# Changing a minibinder against a bacterial nucleotidyltransferase domain

The surface this binder covered was a mixed one. It had a stretch of β-strands carrying both aromatic and acidic side chains, a helix displaying greasy residues and arginines, and a loop running into another short helical segment. It belonged to a bacterial nucleotidyltransferase domain-containing protein, and the binder was a helical miniprotein of 73 residues.

Target sequence: MQLTLEQKNGLKKKLVSCLSYDKEIVRIVVFGSFVDSDDPNDMDIAVFQSSDENYLTLAMKYRRKTRPIADKIPLDIFPVRSGACDDPFLSRIMCGEIIYEKRNADMAEICR

Starting binder: QKLSFKDLKKIIKKLAREFVKKIKKEKELNLEKLEKVVQKIKKEIAKKLGPNYKYFVETLVVKVVADKFGFDQ

The two are predicted to dock like this:
């Protein structure tokens, strides 16, 4: 799928607006071919979150909220627990683009 | 041995789709039944790939299962 920079930026902003109401979300990262290519096959999104819900519940919720983007491009949403550090693919996610991050005051409350 | 993210994603999705085809008889799935299906598929994938990719396996299996049964409607 051929995308201009403006189209990519539009998709990123719309994605954030779809998820911005969820207080458990700490950070959203776009990674994979969407960041690395002008012709991405899909949009890979890591959603770092602090919820106690199981992954099925989170995945279903985030899929429902992001339906408007999924209608335009195949969307893979990966709920990642905040503080996860033992997955060998976290380095791939860390090389992605942060498109949302919670303010430092909110992060301090989560830590203590 | 580490697989690339692209290769691992393809392998997990392919395996999950193969197992999902075997679940034709479930007409009305709820979250409890979907979780059991997800856990069963995760176990089968772990037999083939080993236990090292737990976050990606679960997330990708959930995606394939949800896509098949239209649960995100």
């Amino acid at each position: 799928m051929q995308l201009t920079l403006e189209q990519k930026n539009g998709l990123k902003k719309k994605l954030v607006s779809c998820l911005s109401y969820d207080k458990e979300i700490v950070r959203i990262v776009v990674f994979g071919s969407f960041v690395d290519s002008d012709d991405p096959n899909d949009m890979d999104i890591a959603v770092f979150q602090s919820s106690d819900e199981n992954y099925l519940t989170l995945a279903m919720k985030y899929r429902r909220k992001t339906r408007p983007i999924a209608d335009k491009i195949p969307l893979d949403i990966f709920p990642v627990r905040s503080g996860a550090c033992d997955d060998p693919f976290l380095s791939r996610i860390m090389c992605g683009e942060i498109i949302y991050e919670k303010r430092n005051a909110d992060m301090a409350e989560i830590c203590r | 041995q580490k697989l690339s993210f692209k290769d691992l994603k393809k392998i997990i999705k392919k395996l999950a789709r193969e197992f999902v085809k075997k679940i034709k008889k479930e007409k009305e799935l709820n979250l409890e039944k979907l979780e059991k299906v997800v856990q069963k598929i995760k176990k089968e994938i772990a037999k083939k790939l080993g236990p090292n990719y737990k976050y990606f396996v679960e997330t990708l299996v959930v995606k394939v299962v949800a896509d098949k049964f239209g649960f995100d409607q």

Every structure and binding outcome here was predicted by modelling, and none was measured. At each step, a script changed the running best, and the variant was compared with it.

## Step 1: Lys13Pro

Lys13Pro left predicted affinity about the same. The lysine, in the binder's first helix, had formed a salt bridge with target Asp76, whereas proline made no lasting contact. That bridge appeared dispensable, perhaps because binder Lys9 and Lys63 also paired with Asp76 in the starting design. The start remained the running best.

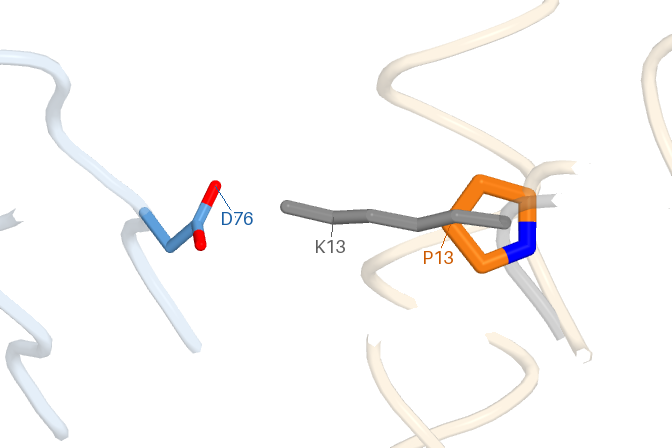
Lys13Pro beside target Asp76, with the old side chain in gray, the new one in orange and the target in blue, as in all the close-ups. Here and below, any dashes link polar atoms that lie close in one sampled model; the text counts only contacts that most of the models share.

## Step 2: Ala66Lys

Ala66Lys was expected to reduce affinity. The alanine, in the binder's third helix, had only grazed target Met60 and Arg63, and with lysine the binder could not be placed reliably. A long, positive side chain may have been a poor fit so near an arginine. The alanine stayed.

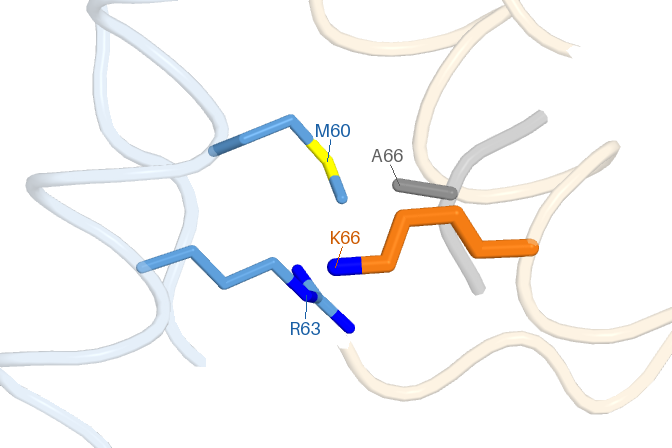
Ala66Lys with target Met60 and Arg63.

## Step 3: Lys9Tyr/Lys54Ala

Predicted affinity was lower with Lys9Tyr/Lys54Ala, and the pair was dropped. Binder Lys9 had reached from the first helix into an acidic cluster, forming salt bridges with target Asp42, Asp44 and Asp76. Binder Lys54, in the third helix, had no consistent partner. The variant's position on the target was uncertain. Losing the charge at position 9 was the likelier cause, though neither change was tried alone.

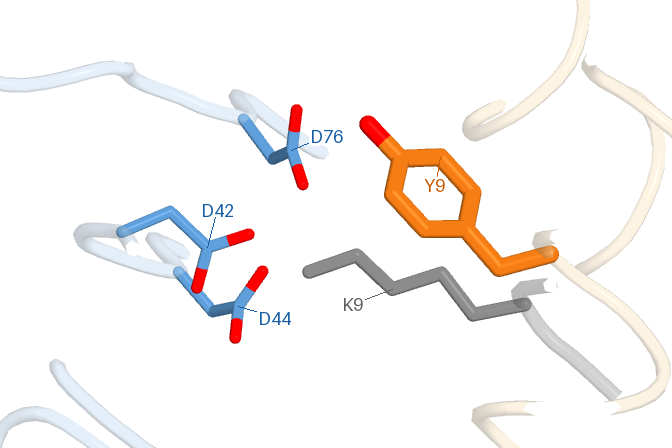
Lys9Tyr with target Asp42, Asp44 and Asp76, the variant overlaid on the earlier design's pose.

## Step 4: Leu60Trp

Leu60Trp made no clear difference to predicted binding. The leucine, in the third helix, had rested against target Phe78. Tryptophan kept that contact and extended to Asp76, so the site seemed to have room for a large ring, but the extra reach earned it no place in the running best.

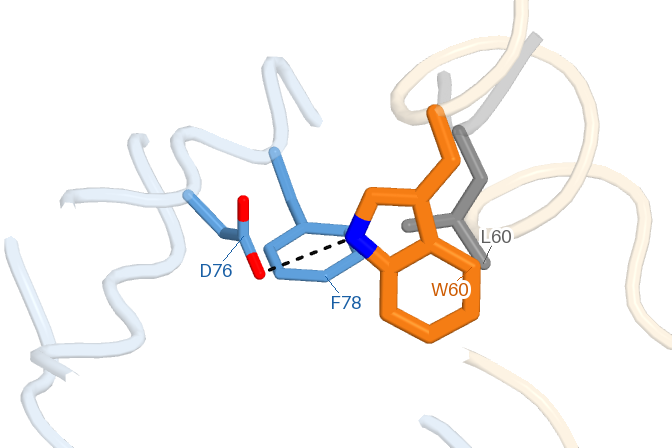
Leu60Trp with target Asp76 and Phe78.

## Step 5: Leu60Ile

With Leu60Ile, predicted affinity again held steady. Isoleucine met target Phe78 as leucine had, consistent with a swap between hydrophobic side chains of equal size. Binder Asp72 lost its close packing with target Arg63, at no evident cost. The starting design was retained.

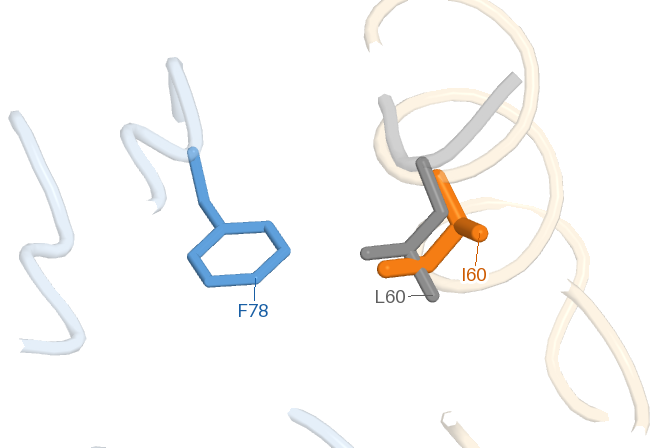
Leu60Ile with target Phe78.

## Step 6: Phe5Arg

Phe5Arg was predicted to impair binding severely. The phenylalanine, near the start of the first helix, had nestled among target Phe31, Asp44, Phe89 and Arg92. The arginine variant yielded no trustworthy complex and was discarded. This partly aromatic pocket probably suited a nonpolar ring much better than a positive charge, which would also have faced Arg92.

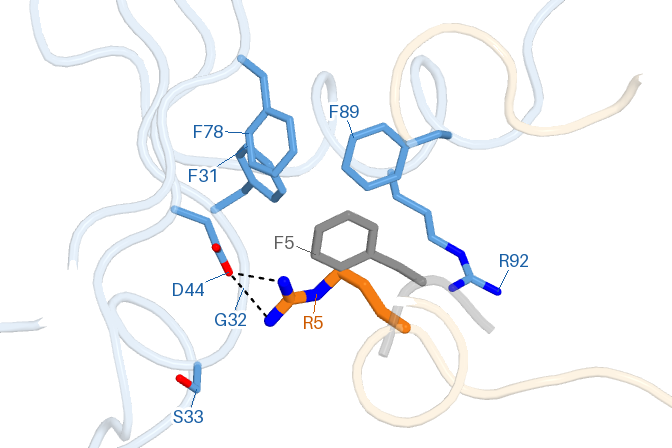
Phe5Arg amid target Phe31, Gly32, Ser33, Asp44, Phe78, Phe89 and Arg92.

## Step 7: Lys13Asn

Lys13Asn was expected to leave affinity essentially unchanged. Like proline, asparagine gave up the salt bridge to target Asp76 and found no replacement. Both variants also lost the close approach of binder Lys63 to target Arg63, and relief of that repulsion may have offset the missing bridge. Lysine stayed at position 13.

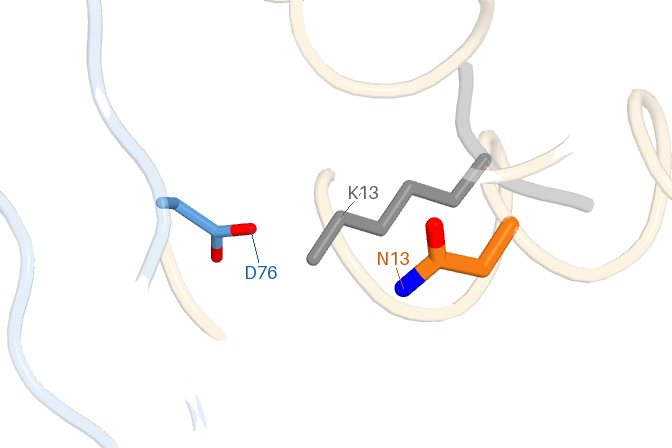
Lys13Asn beside target Asp76.

## Step 8: Leu8Asp/Lys9Ile

Predicted affinity fell sharply with Leu8Asp/Lys9Ile, and the pair was rejected. Binder Leu8 had no regular contact with the target, while Lys9 had bridged Asp42, Asp44 and Asp76. No dependable binding arrangement emerged for the variant. Removing a positive charge and adding a negative one near an acidic cluster was plausibly unfavorable, although the aspartate might also have disturbed the binder's own fold.

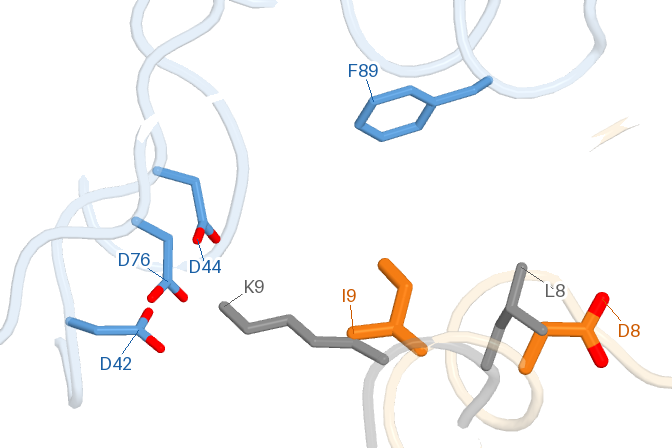
Leu8Asp/Lys9Ile with target Asp42, Asp44, Asp76 and Phe89.

## Step 9: Tyr55Arg

Tyr55Arg was predicted to improve binding and became the running best. The binder's tyrosine, early in the third helix, had lain against target Ala84 and Asp87. Arginine leaned on the target's own Tyr55 instead. Elsewhere, binder Asp72 gained a salt bridge to target Arg67, and binder Lys63 lost its bridge to Asp76.

Arginine can stack against an aromatic ring, and its charge may have suited the nearby loop containing target Asp86 and Asp87. No salt bridge to that loop appeared, however.

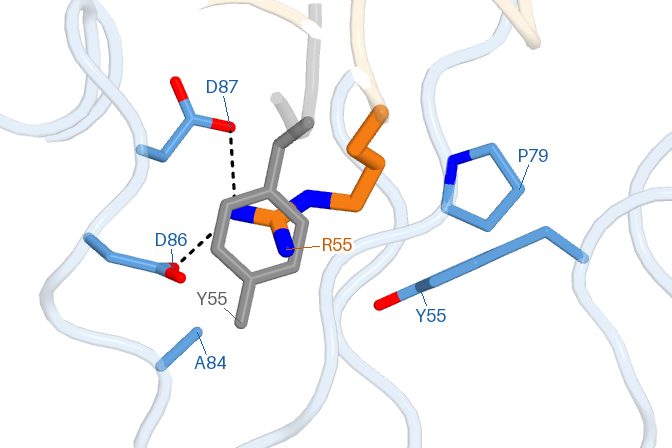
Binder Tyr55Arg with target Tyr55, Pro79, Ala84, Asp86 and Asp87.

## Step 10: Leu34Met

Leu34Met had little effect on predicted affinity and was not carried forward. Both side chains reached from the binder's second helix to target Leu56 and Met60. This greasy patch apparently accepted either a branched or a straight hydrophobic chain.

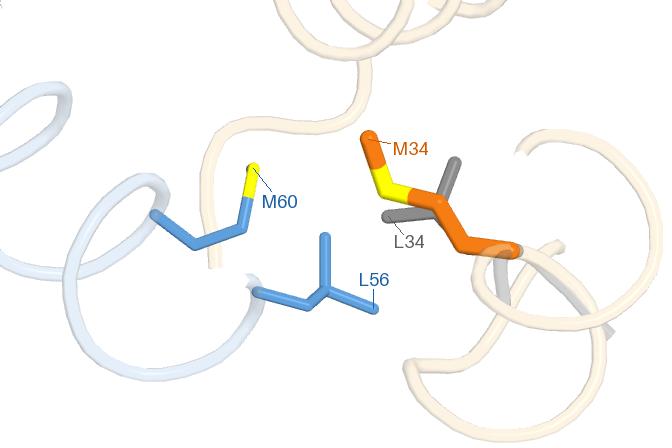
Leu34Met with target Leu56 and Met60.

## Step 11: Phe56Trp

Predicted affinity was lower with Phe56Trp. The phenylalanine, in the third helix, had touched target Phe78 and Phe89. Tryptophan kept Phe89 and both touched and hydrogen-bonded to Asp87, but it lost Phe78. The larger ring may have fitted less well between the target's aromatics, with the new hydrogen bond failing to compensate. Phenylalanine stayed.

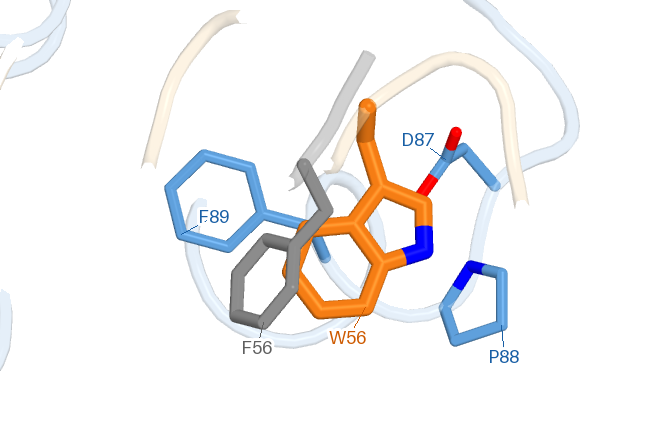
Phe56Trp with target Asp87, Pro88 and Phe89, the old binder overlaid on the new pose.

## Step 12: Leu60Phe

Leu60Phe was expected to enhance affinity, and it joined Tyr55Arg in the running best. Where leucine had met only target Phe78, phenylalanine also reached Asp76. The binder's N-terminal contacts shifted too: Leu3 gained a backbone hydrogen bond with target Arg92, while Phe5 picked up Gly32 and let go of Phe89 and Arg92.

Tryptophan had reached the same residues as Phe60 without a predicted gain, so contacts alone did not explain this result. Ring size may have mattered, or the presence of binder Arg55, which the tryptophan variant lacked.

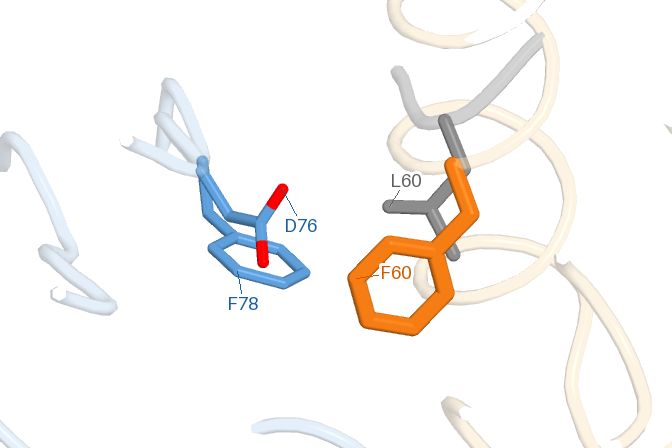
Leu60Phe with target Asp76 and Phe78.

## Step 13: Ser4Gln/Phe60His

Ser4Gln/Phe60His was predicted to impair binding greatly and was set aside. Binder Ser4, in the N-terminal loop, had brushed target Arg92, and glutamine made no stable contact. Histidine still touched target Asp76 and Phe78, but binder Phe5 traded Phe31 and Gly32 for Phe89 and Arg92, and the Leu3 hydrogen bond disappeared. A more polar ring may have been a poorer partner for Phe78, though its effect could not be separated from the glutamine's.

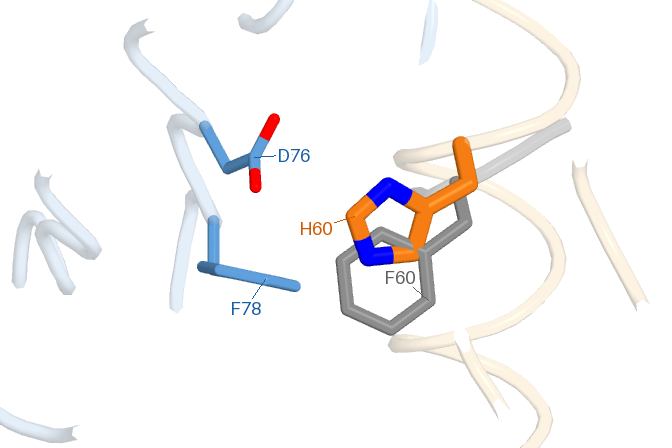
Phe60His with target Asp76 and Phe78.

## Step 14: Lys63Arg

Predicted affinity hardly moved with Lys63Arg. The lysine, in the third helix, had lain against target Leu75 and Asp76, close to the like-charged target Arg63. The new arginine formed a salt bridge with Asp76 but also pressed against that target arginine. Attraction and repulsion may have roughly cancelled, and the running best kept its lysine.

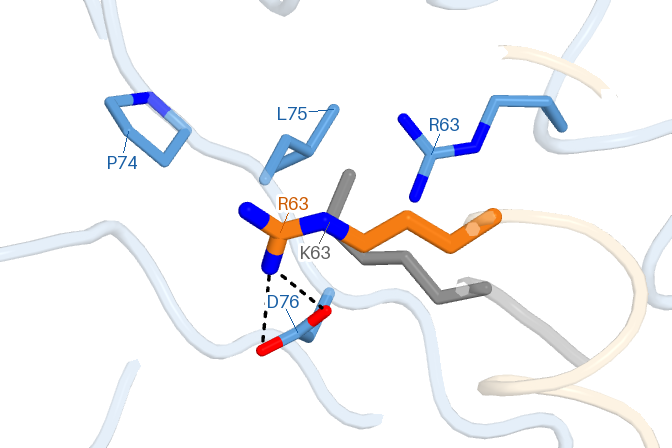
Binder Lys63Arg with target Arg63, Pro74, Leu75 and Asp76.

## Step 15: Phe71Leu/Asp72Gly

Phe71Leu/Asp72Gly left predicted binding much as it was, and neither change was kept. In the binder's C-terminal loop, Phe71 had covered target Met60, while Asp72 had a salt bridge with Arg63 and a backbone hydrogen bond with Arg67. Leucine made a backbone hydrogen bond with target Arg63, and glycine merely skimmed Met60, Arg63 and Arg64. The tail seemed adaptable, since the original contacts could be exchanged at little predicted cost.

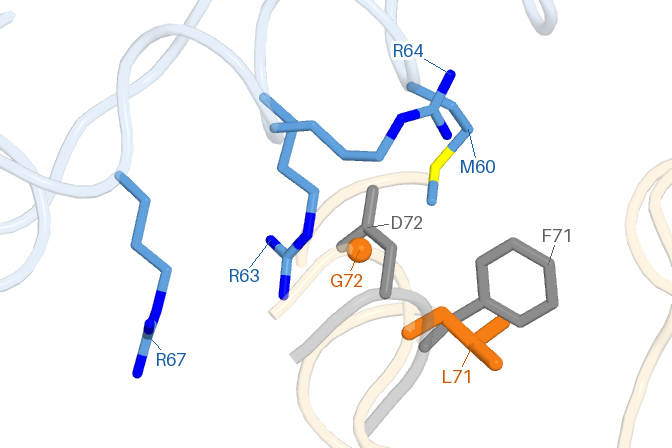
Phe71Leu/Asp72Gly with target Met60, Arg63, Arg64 and Arg67.

## Step 16: Val62Gln

Val62Gln was expected to reduce affinity substantially. The valine, in the third helix, had sat against target Leu56, and the glutamine variant could not be positioned with any certainty. A longer, polar side chain probably fitted badly into this hydrophobic contact, where its amide would have had few partners. Valine stayed.

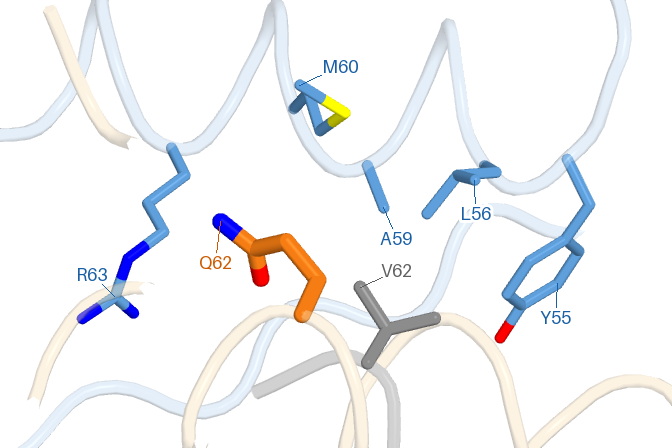
Val62Gln with target Tyr55, Leu56, Ala59, Met60 and Arg63.

## Step 17: Asp67Asn

Predicted affinity was far lower with Asp67Asn, so it was discarded. The aspartate, late in the third helix, had formed a salt bridge with target Arg63, and asparagine offered only a hydrogen bond. Because the two side chains are nearly the same shape, the lost charge was the likely cause, although contacts with target Arg92 also shifted.

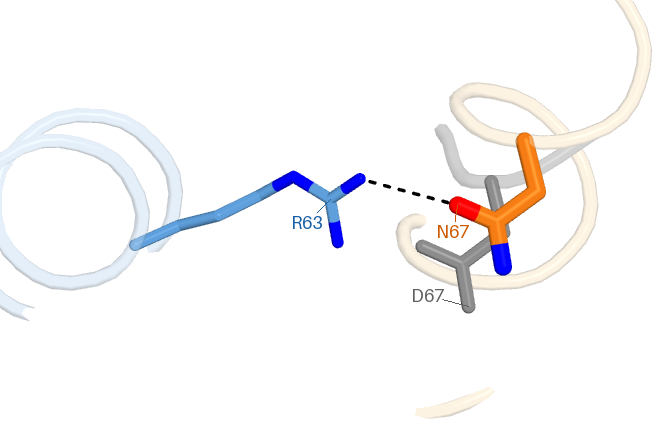
Asp67Asn with target Arg63.

## Step 18: Thr59Pro/Phe71Val

Thr59Pro/Phe71Val was predicted to improve binding, and the pair entered the running best. Binder Thr59, in the third helix, had hydrogen-bonded to target Tyr55 and touched Phe78. Proline lost the hydrogen bond but fitted among target Tyr55, Phe78 and Phe89. In the tail, valine made only slight contact with target Met60, which phenylalanine had covered. Binder Arg55 and Phe56 both gained contact with target Pro88, and Phe5 regained Phe89.

Proline often strains a helix, but its ring pairs well with aromatic faces. That could explain the gain, though neither change was tested separately.

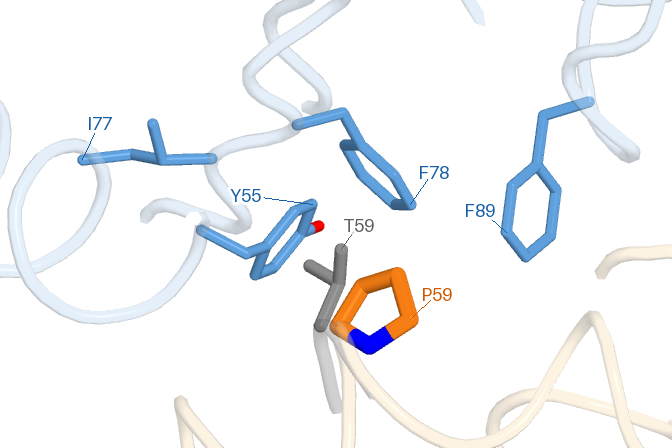
Thr59Pro with target Tyr55, Ile77, Phe78 and Phe89.

## Step 19: Lys63Met/Asp67Trp

With Lys63Met/Asp67Trp, predicted affinity dropped steeply, and the running best stood. Binder Lys63 had hydrogen-bonded to the backbone of target Leu75, whereas methionine simply lay against Asp76. Tryptophan scarcely reached target Arg63, the former salt-bridge partner of Asp67. Removing the repulsion between lysine and arginine did not rescue the pair. The result agreed with Asp67Asn in suggesting a need for the acid, though methionine may have contributed.

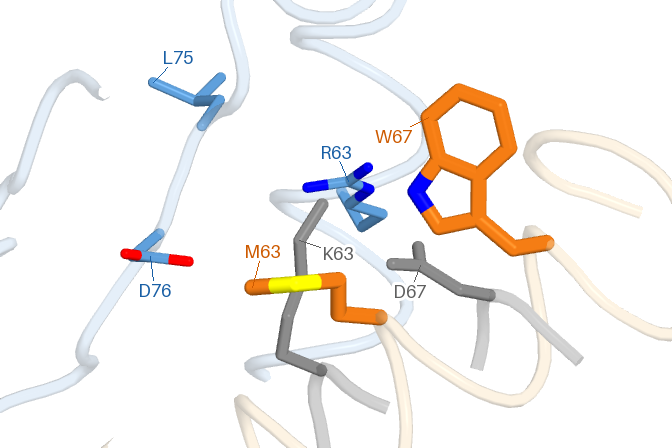
Lys63Met/Asp67Trp with target Arg63, Leu75 and Asp76.

## The final design

The overall best carried Tyr55Arg, Thr59Pro, Leu60Phe and Phe71Val. Its predicted affinity was far higher than the start's, and its interface was modelled with confidence.

Final binder: QKLSFKDLKKIIKKLAREFVKKIKKEKELNLEKLEKVVQKIKKEIAKKLGPNYKRFVEPFVVKVVADKFGVDQ

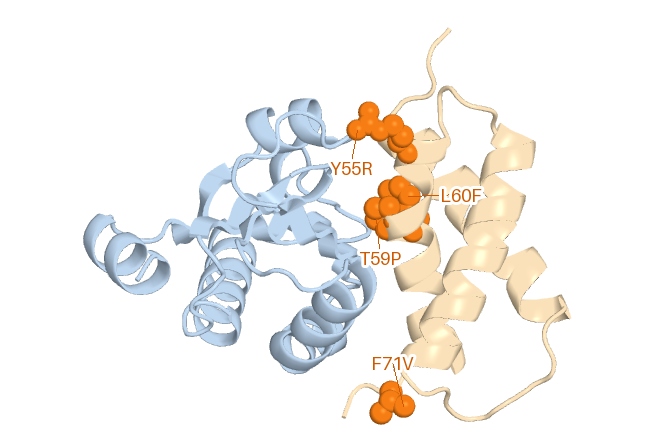
The final complex, with the target in pale blue, the binder in pale orange and the side chains that differ from the start as orange spheres.

## What this target wants

The predictions favored hydrophobic rings against the target's aromatic center. Binder Phe5 sat among target Phe31, Phe78 and Phe89, with Phe56, Pro59 and Phe60 covering the area around Phe78 and Phe89. Bigger was not reliably better: tryptophan was predicted to impair binding at position 56 and added nothing at 60. On the target's helix, the models favored a compact nonpolar residue at binder position 62 against Leu56, and alanine over lysine at 66.

Around that center, they favored complementary charges. Binder Asp67 paired with target Arg63, and Lys9 with target Asp42, Asp44 and Asp76, although Lys9 was only ever replaced alongside another change. Arginine was preferred to tyrosine at binder position 55, where it finally hydrogen-bonded to the backbone of target Asp86 and touched Pro88.

Binder positions 13, 34, 71 and 72 tolerated the replacements tried, and 63 accepted lysine or arginine. The predictions argued against putting a charge at position 5, a polar side chain at 62 or a long basic one at 66, and against removing the charge from 67 or, less certainly, from 9.